User: A histidine on a helix sits among the residues this antibody Fv contacts in its target, a hotdog domain-containing protein from Nocardiaceae. How should I read changes at this site?

Target: MYRATLPLTHRPARDGSAVEAAHVPAYLALELASQAWADALSHASAGRLTAMDVMIVNVTSNFSRELLVGVADVEVSVTKVGRSSFSVDVAIDQHGERAALASFTLVRVVDGSASALTEDHRRVLDTLR

Starting Fv: VH: QVQLQESGPGLVKPSETLSLTCTVSGFLDKFSKIHWVRQAPGKGLEWLGVITLAGLTNYNTPFTSRLTISVDTSKNQFSLKLSSVTAADTAVYYCARSRMFPLDHWGQGTLVTVSS VL: EIVLTQSPDFQSVTPKEKVTITCRASQSVSIKLHWYQQKPDQSPKLLIKHASTLESGIPSRFSGSGSGTDFTLTINSLEAEDAATYYCQQYYGYPLTFGQGTKLEIK

Folding the sequences together gives this model.
Amino acid sequence: MYRATLPLTHRPARDGSAVEAAHVPAYLALELASQAWADALSHASAGRLTAMDVMIVNVTSNFSRELLVGVADVEVSVTKVGRSSFSVDVAIDQHGERAALASFTLVRVVDGSASALTEDHRRVLDTLR
Amino acid sequence: QVQLQESGPGLVKPSETLSLTCTVSGFLDKFSKIHWVRQAPGKGLEWLGVITLAGLTNYNTPFTSRLTISVDTSKNQFSLKLSSVTAADTAVYYCARSRMFPLDHWGQGTLVTVSS
Amino acid sequence: EIVLTQSPDFQSVTPKEKVTITCRASQSVSIKLHWYQQKPDQSPKLLIKHASTLESGIPSRFSGSGSGTDFTLTINSLEAEDAATYYCQQYYGYPLTFGQGTKLEIK
Repeated sequence: MYRATLPLTHRPARDGSAVEAAHVPAYLALELASQAWADALSHASAGRLTAMDVMIVNVTSNFSRELLVGVADVEVSVTKVGRSSFSVDVAIDQHGERAALASFTLVRVVDGSASALTEDHRRVLDTLR
Repeated sequence: QVQLQESGPGLVKPSETLSLTCTVSGFLDKFSKIHWVRQAPGKGLEWLGVITLAGLTNYNTPFTSRLTISVDTSKNQFSLKLSSVTAADTAVYYCARSRMFPLDHWGQGTLVTVSS
Repeated sequence: EIVLTQSPDFQSVTPKEKVTITCRASQSVSIKLHWYQQKPDQSPKLLIKHASTLESGIPSRFSGSGSGTDFTLTINSLEAEDAATYYCQQYYGYPLTFGQGTKLEIK
């Protein structure tokens, strides 16, 4: 599994001012989770398997604590590997506590079509289990 | 903890292949990668490429036709081969470990001079 | 390729002064930027990771800030031992790239 610490912040308001709420909405947490699995793939493959190579076909999530502005610890692990698809879990912790778990199903895509994972892809995904 | 040591010939003739070995002592986990970085005399740092423990590589664009990085995991040894060298390849060559993203452990470097 | 441009190329500095070095990326790299210090005849040493996180064992006079395209390394009270060349390095994308370096010398 892959671990990192990432910033969890608001986007600036439309007028450029900072958003001052302490909590972070779920859609920004899912954006963070997507950044996390994209980073994990690129890191494990030395750039040979990236977010540009896949399409999200399913997301499920559970939010067990309010997410706060600051940093979050993320843990990415591969849970299933299919013919052209694979599943990743992204666990998000803050202050040593589990705040969210998001599960993604990803499909490898070449020229708009689902394509079988290569042996190199399978080795990368095995390092992330 | 983790220590890296570059070794290899300090002098290489033009048109020949530069060959270096990075020997790593200490533990490398599945997220560890070994990078090669060089520094020509009086110049800045130039990233050459990287290899994972699984043997997947990524090379800097100018080097894709000349550079081969490989690993022997049984010996914790990582090899760099750069073919068809010229005087422009004279540099100190470093190997460095990343375990997530930063190059947090560097070898001492080895000077390679390309000269007749 | 993501180009990192440092400023200045060279600076002669007085001990105890505040020193600021900048690094500008040709495109956004988020916070995916590290800073390294290289003293004469030594290997580079990691100072700052992820734009602003101080590496263990690095003196607190060093700090980093920025995100996106503009980054700053600050030395709040320069010591004589800080005479070195400083490099930024992005890890947003492959190939990984370094800035050209900023050399600090003591007056």

Reply: All structures and binding changes here come from computational prediction, not measurement. H: and L: mark the binder's heavy and light chains, while target residues, such as that histidine, H43, have no prefix. Numbering runs sequentially along each chain. Each candidate is compared with the reference, the best design so far.

User: What does H:M100D do in CDR-H3?

Reply: Predicted binding is greatly reduced. The methionine rests against Y2, and its backbone hydrogen-bonds to H43. With aspartate there is no reliable pose, possibly because a charge is costly to bury beside the aromatic ring.

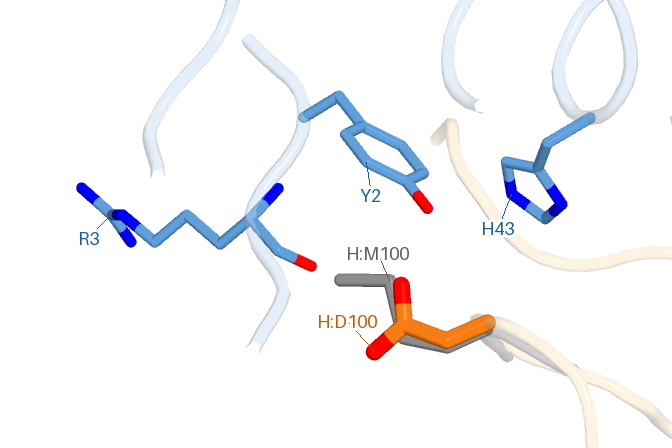
H:M100D overlaid on the reference pose, with the old side chain gray, the new one orange and target residues Y2, R3 and H43 blue. Each close-up shows one of several predicted models, with close polar atoms joined by dashes; the description keeps to bonds found in a majority of the models.

User: And H:T52W in CDR-H2?

Reply: The modelled interaction gets much weaker. Threonine only grazes A44 and A46, and the tryptophan candidate cannot be placed with confidence. There is probably too little room for an indole at this helix end.

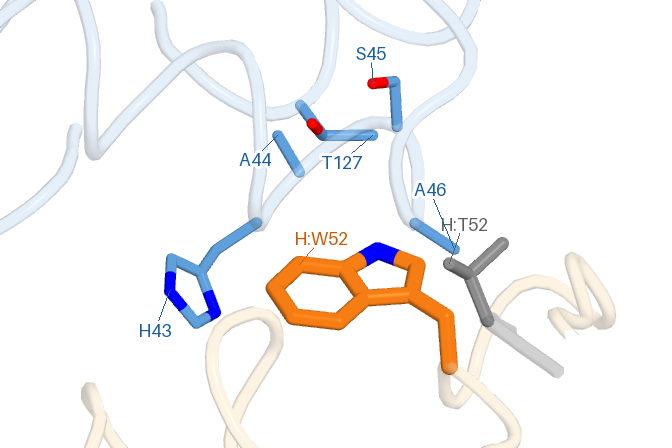
H:T52W beside target residues A44, S45 and A46.

User: What about H:F31N in CDR-H1 with H:M100S?

Reply: This candidate is predicted to bind far more tightly and becomes the reference. Phenylalanine lies against M1, Y2 and H43, whereas asparagine only brushes them. Serine keeps methionine's contact with Y2, adds a backbone hydrogen bond to it, and bonds to the backbone of R3.

Nearby, H:S98 gains a hydrogen bond to H43, and H:F101 trades Y2 for S42. On the other hand, H:K30 loses its bond to T127, H:L56 leaves D120, and H:R99 approaches the like-charged R3. Smaller side chains may let CDR-H3 settle against the target, but neither substitution can be credited alone.

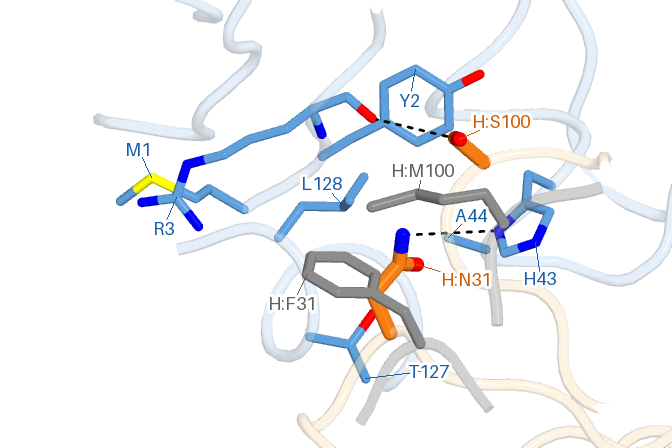
H:F31N and H:M100S with target residues M1, Y2, R3 and H43.

User: How does H:S100N fare with L:Y94T in CDR-L3?

Reply: The predicted effect is strongly negative. In the reference, the serine bonds to Y2 and R3 while the tyrosine covers A46 and G47. The candidate has no dependable pose, and either substitution could be responsible.

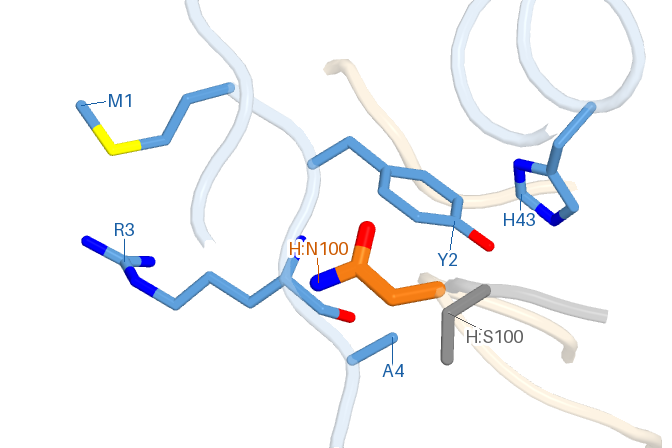
H:S100N overlaid on the reference pose near target residues Y2, R3 and H43.

User: What happens with H:T57Q in CDR-H2 plus L:Y94S?

Reply: The pair is predicted to be highly deleterious. H:T57 bonds to R48 through its backbone, which glutamine could in principle also do. Serine, however, cannot replace a ring lying across A46 and G47. That casts suspicion on L:Y94S, though the pose is uncertain and the effects cannot be separated.

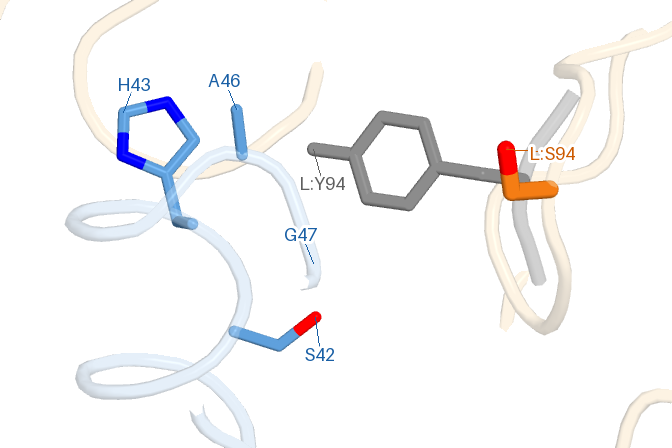
L:Y94S overlaid on the reference pose near target residues A46 and G47.

User: And H:K30Y in CDR-H1?

Reply: It is predicted to bind much more weakly. Lysine leans on T127, while the tyrosine candidate finds no convincing placement. A rigid ring may fit poorly where a flexible chain can adapt to the target's C-terminal end.

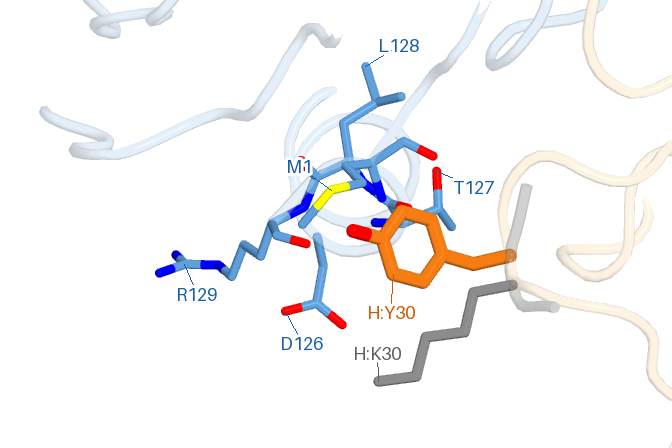
H:K30Y overlaid on the reference pose near target residues D126, T127 and R129.

User: What does H:A54I do in CDR-H2?

Reply: Predicted binding is improved, making this the new reference. Alanine has no consistent contact, but isoleucine reaches R123, V124 and T127, and its backbone hydrogen-bonds to R123. H:N31 also gains a bond to the backbone of M1. The branched side chain plausibly fills spare space against the nonpolar parts of this helix.

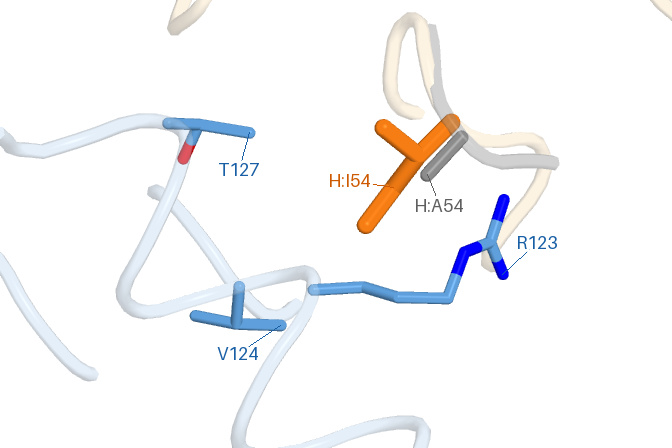
H:A54I with target residues R123, V124 and T127.

User: How about L:T53R in CDR-L2?

Reply: The modelled interaction weakens sharply. Threonine skims T5, L6, P7 and V71, and no trustworthy pose emerges with arginine. A long, charged side chain may be hard to accommodate against this largely nonpolar strand surface.

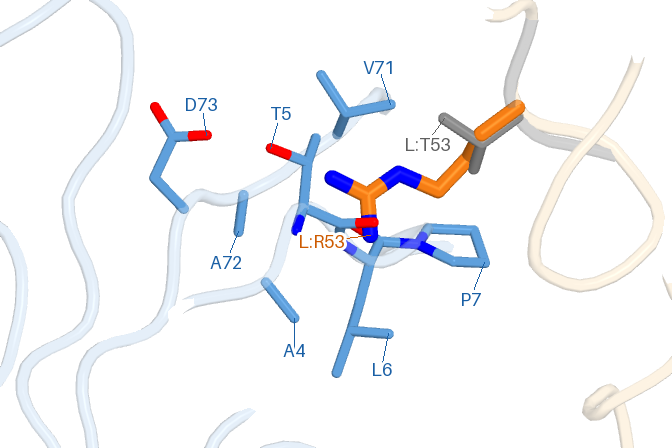
L:T53R overlaid on the reference pose near target residues T5, L6, P7 and V71.

User: And H:I54E together with L:Y94I?

Reply: Predicted binding drops steeply, and the pose becomes unreliable. Glutamate might seem a partner for R123, but it puts a charge where isoleucine also meets V124 and T127. Meanwhile, L:Y94I removes the flat ring from A46 and G47. Either or both could explain the drop.

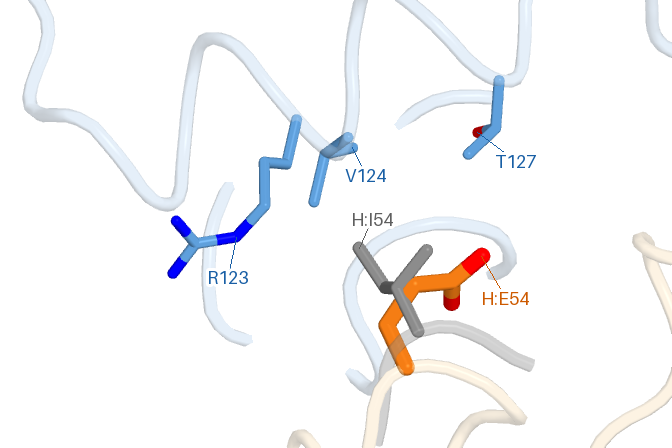
H:I54E with target residues R123, V124 and T127.

User: What comes of L:S52I in CDR-L2?

Reply: Predicted binding is essentially unchanged, so the reference keeps serine. Isoleucine turns a glancing contact with P7 into fuller packing, but that evidently adds little here.

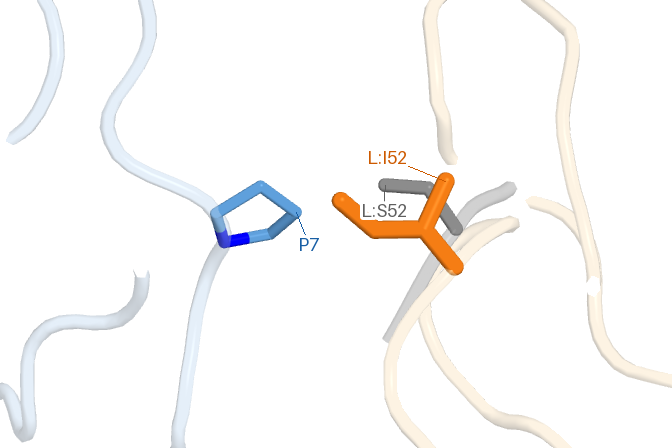
L:S52I beside target residue P7.

User: What about H:R99H with H:F101Q in CDR-H3?

Reply: This candidate is predicted to bind far more weakly. Arginine makes only light contact with Y2 and H43, whereas phenylalanine sits against D39, S42 and H43. Losing that aromatic cover on the helix is the likelier cause, but with paired substitutions and no firm pose, this remains an inference.

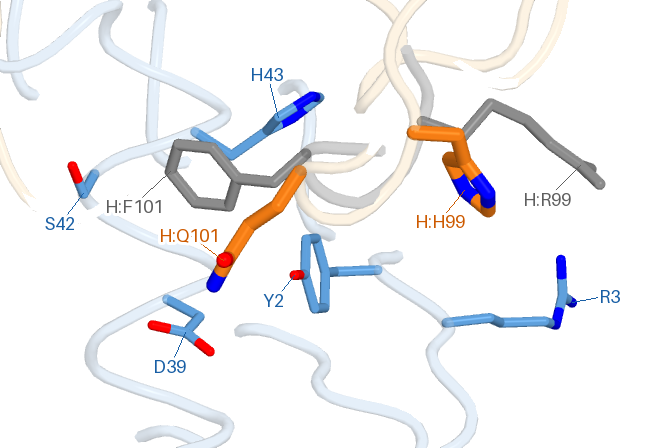
H:R99H and H:F101Q overlaid on the reference pose near target residues Y2, D39, S42 and H43.

User: And L:K32R in CDR-L1?

Reply: The substitution is predicted to be neutral and is not carried forward. Both side chains form a salt bridge with D39, suggesting that either positive group serves. H:N31 loses its bond to M1 without an evident net cost.

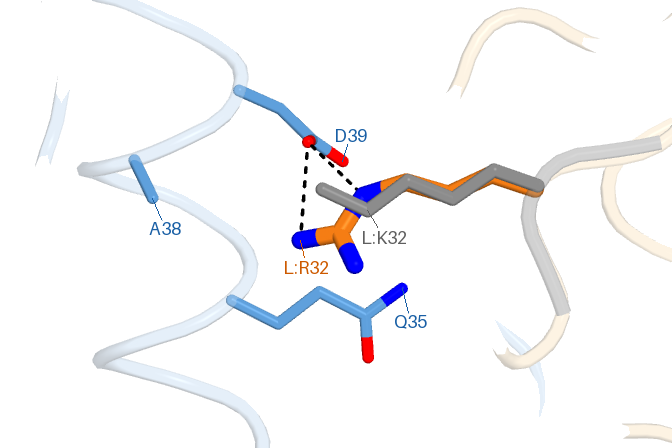
L:K32R with target residues Q35, A38 and D39.

User: What does H:S100Q do?

Reply: It has a large negative predicted effect. Serine nestles against Y2 and A4 with a backbone bond to Y2, while glutamine leaves the complex without a clear pose. Since the starting design accommodates methionine, length alone is an incomplete explanation. A larger polar group may be hard to satisfy in this space.

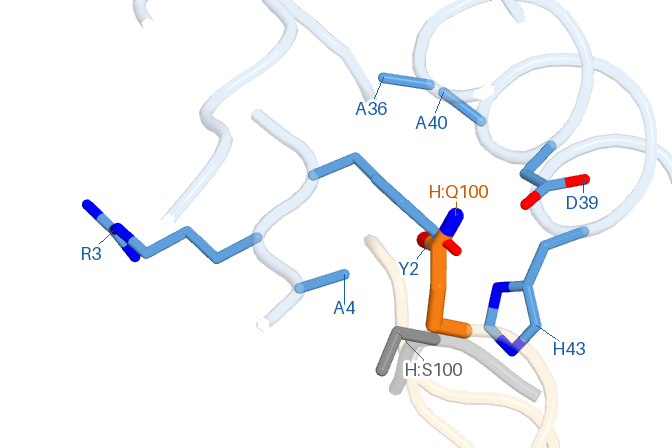
H:S100Q overlaid on the reference pose near target residues Y2, A4 and H43.

User: How does H:K33V in CDR-H1 fare?

Reply: The modelled interaction gets stronger, and this candidate becomes the reference. Lysine touches H43 and hydrogen-bonds to its backbone. Valine gives up the bond but keeps the packing, and H:N58 gains packing against A46. Perhaps burying the lysine's charge costs more than its bond repays.

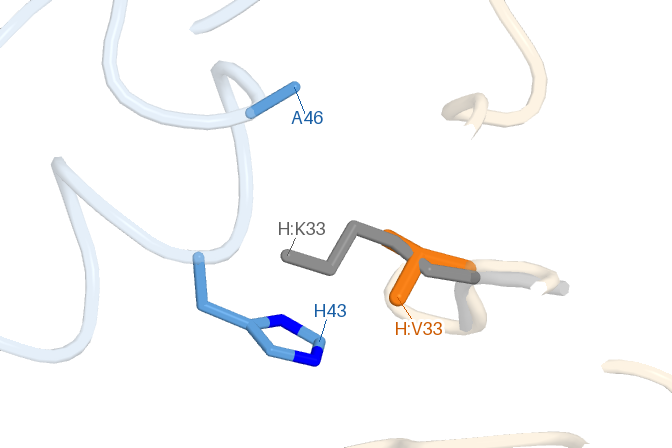
H:K33V with target residues H43 and A46.

User: And L:I31L in CDR-L1 with L:G93S in CDR-L3?

Reply: Predicted binding stays about the same, so neither is kept. Leucine touches P7 more lightly than isoleucine does, and neither L:G93 nor L:S93 makes a lasting target contact.

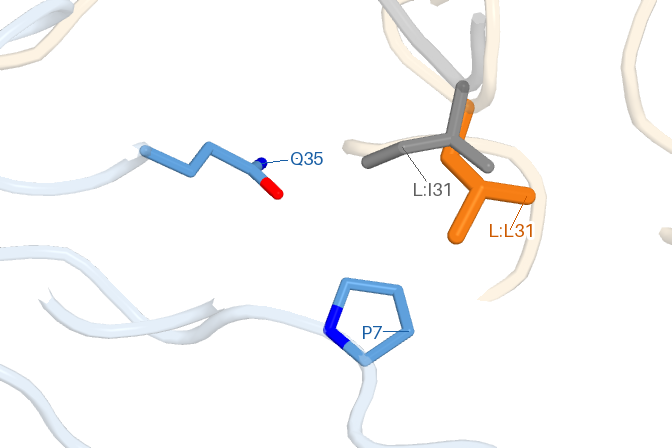
L:I31L with target residues P7 and Q35.

User: Which design is best overall?

Reply: It carries H:F31N, H:K33V, H:A54I and H:M100S, with the light chain unchanged. Its interface is modelled with confidence, and it is predicted to bind far more tightly than the start.

Its sequences: VH: QVQLQESGPGLVKPSETLSLTCTVSGFLDKNSVIHWVRQAPGKGLEWLGVITLIGLTNYNTPFTSRLTISVDTSKNQFSLKLSSVTAADTAVYYCARSRSFPLDHWGQGTLVTVSS VL: EIVLTQSPDFQSVTPKEKVTITCRASQSVSIKLHWYQQKPDQSPKLLIKHASTLESGIPSRFSGSGSGTDFTLTINSLEAEDAATYYCQQYYGYPLTFGQGTKLEIK

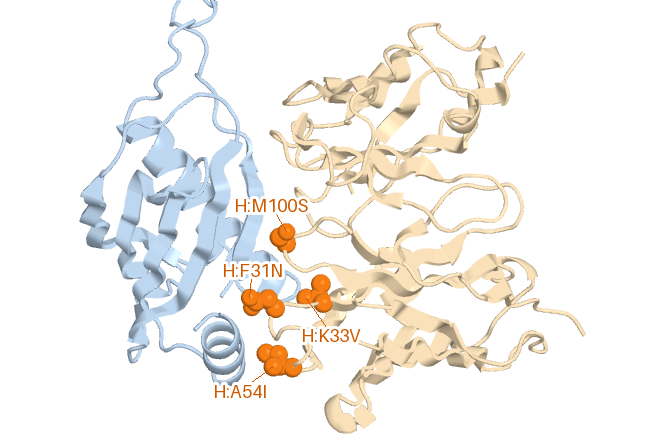
The whole final complex, with the target pale blue, the binder pale orange and side chains that differ from the start as orange spheres.

User: What does this target want from a binder?

Reply: The predictions favor surrounding H43 with uncharged partners: compact H:V33, aromatic H:F101 and hydrogen-bonding H:S98. At the target's N-terminus they favor small, polar H:S100 together with H:N31, and against R123 and V124, branched, hydrophobic H:I54. D39 pairs with a positive side chain, either L:K32 or L:R32. The loop from A46 to R48 takes hydrogen bonds from H:N58 and the H:T57 backbone, plus the ring of L:Y94, which seems worth keeping although it is never replaced alone.

The predictions disfavor aspartate or glutamine in place of H:S100, bulky rings in place of H:K30 or H:T52, and arginine in place of L:T53. A light contact does not necessarily mean room to grow, and small packing adjustments around P7 bring no predicted gain.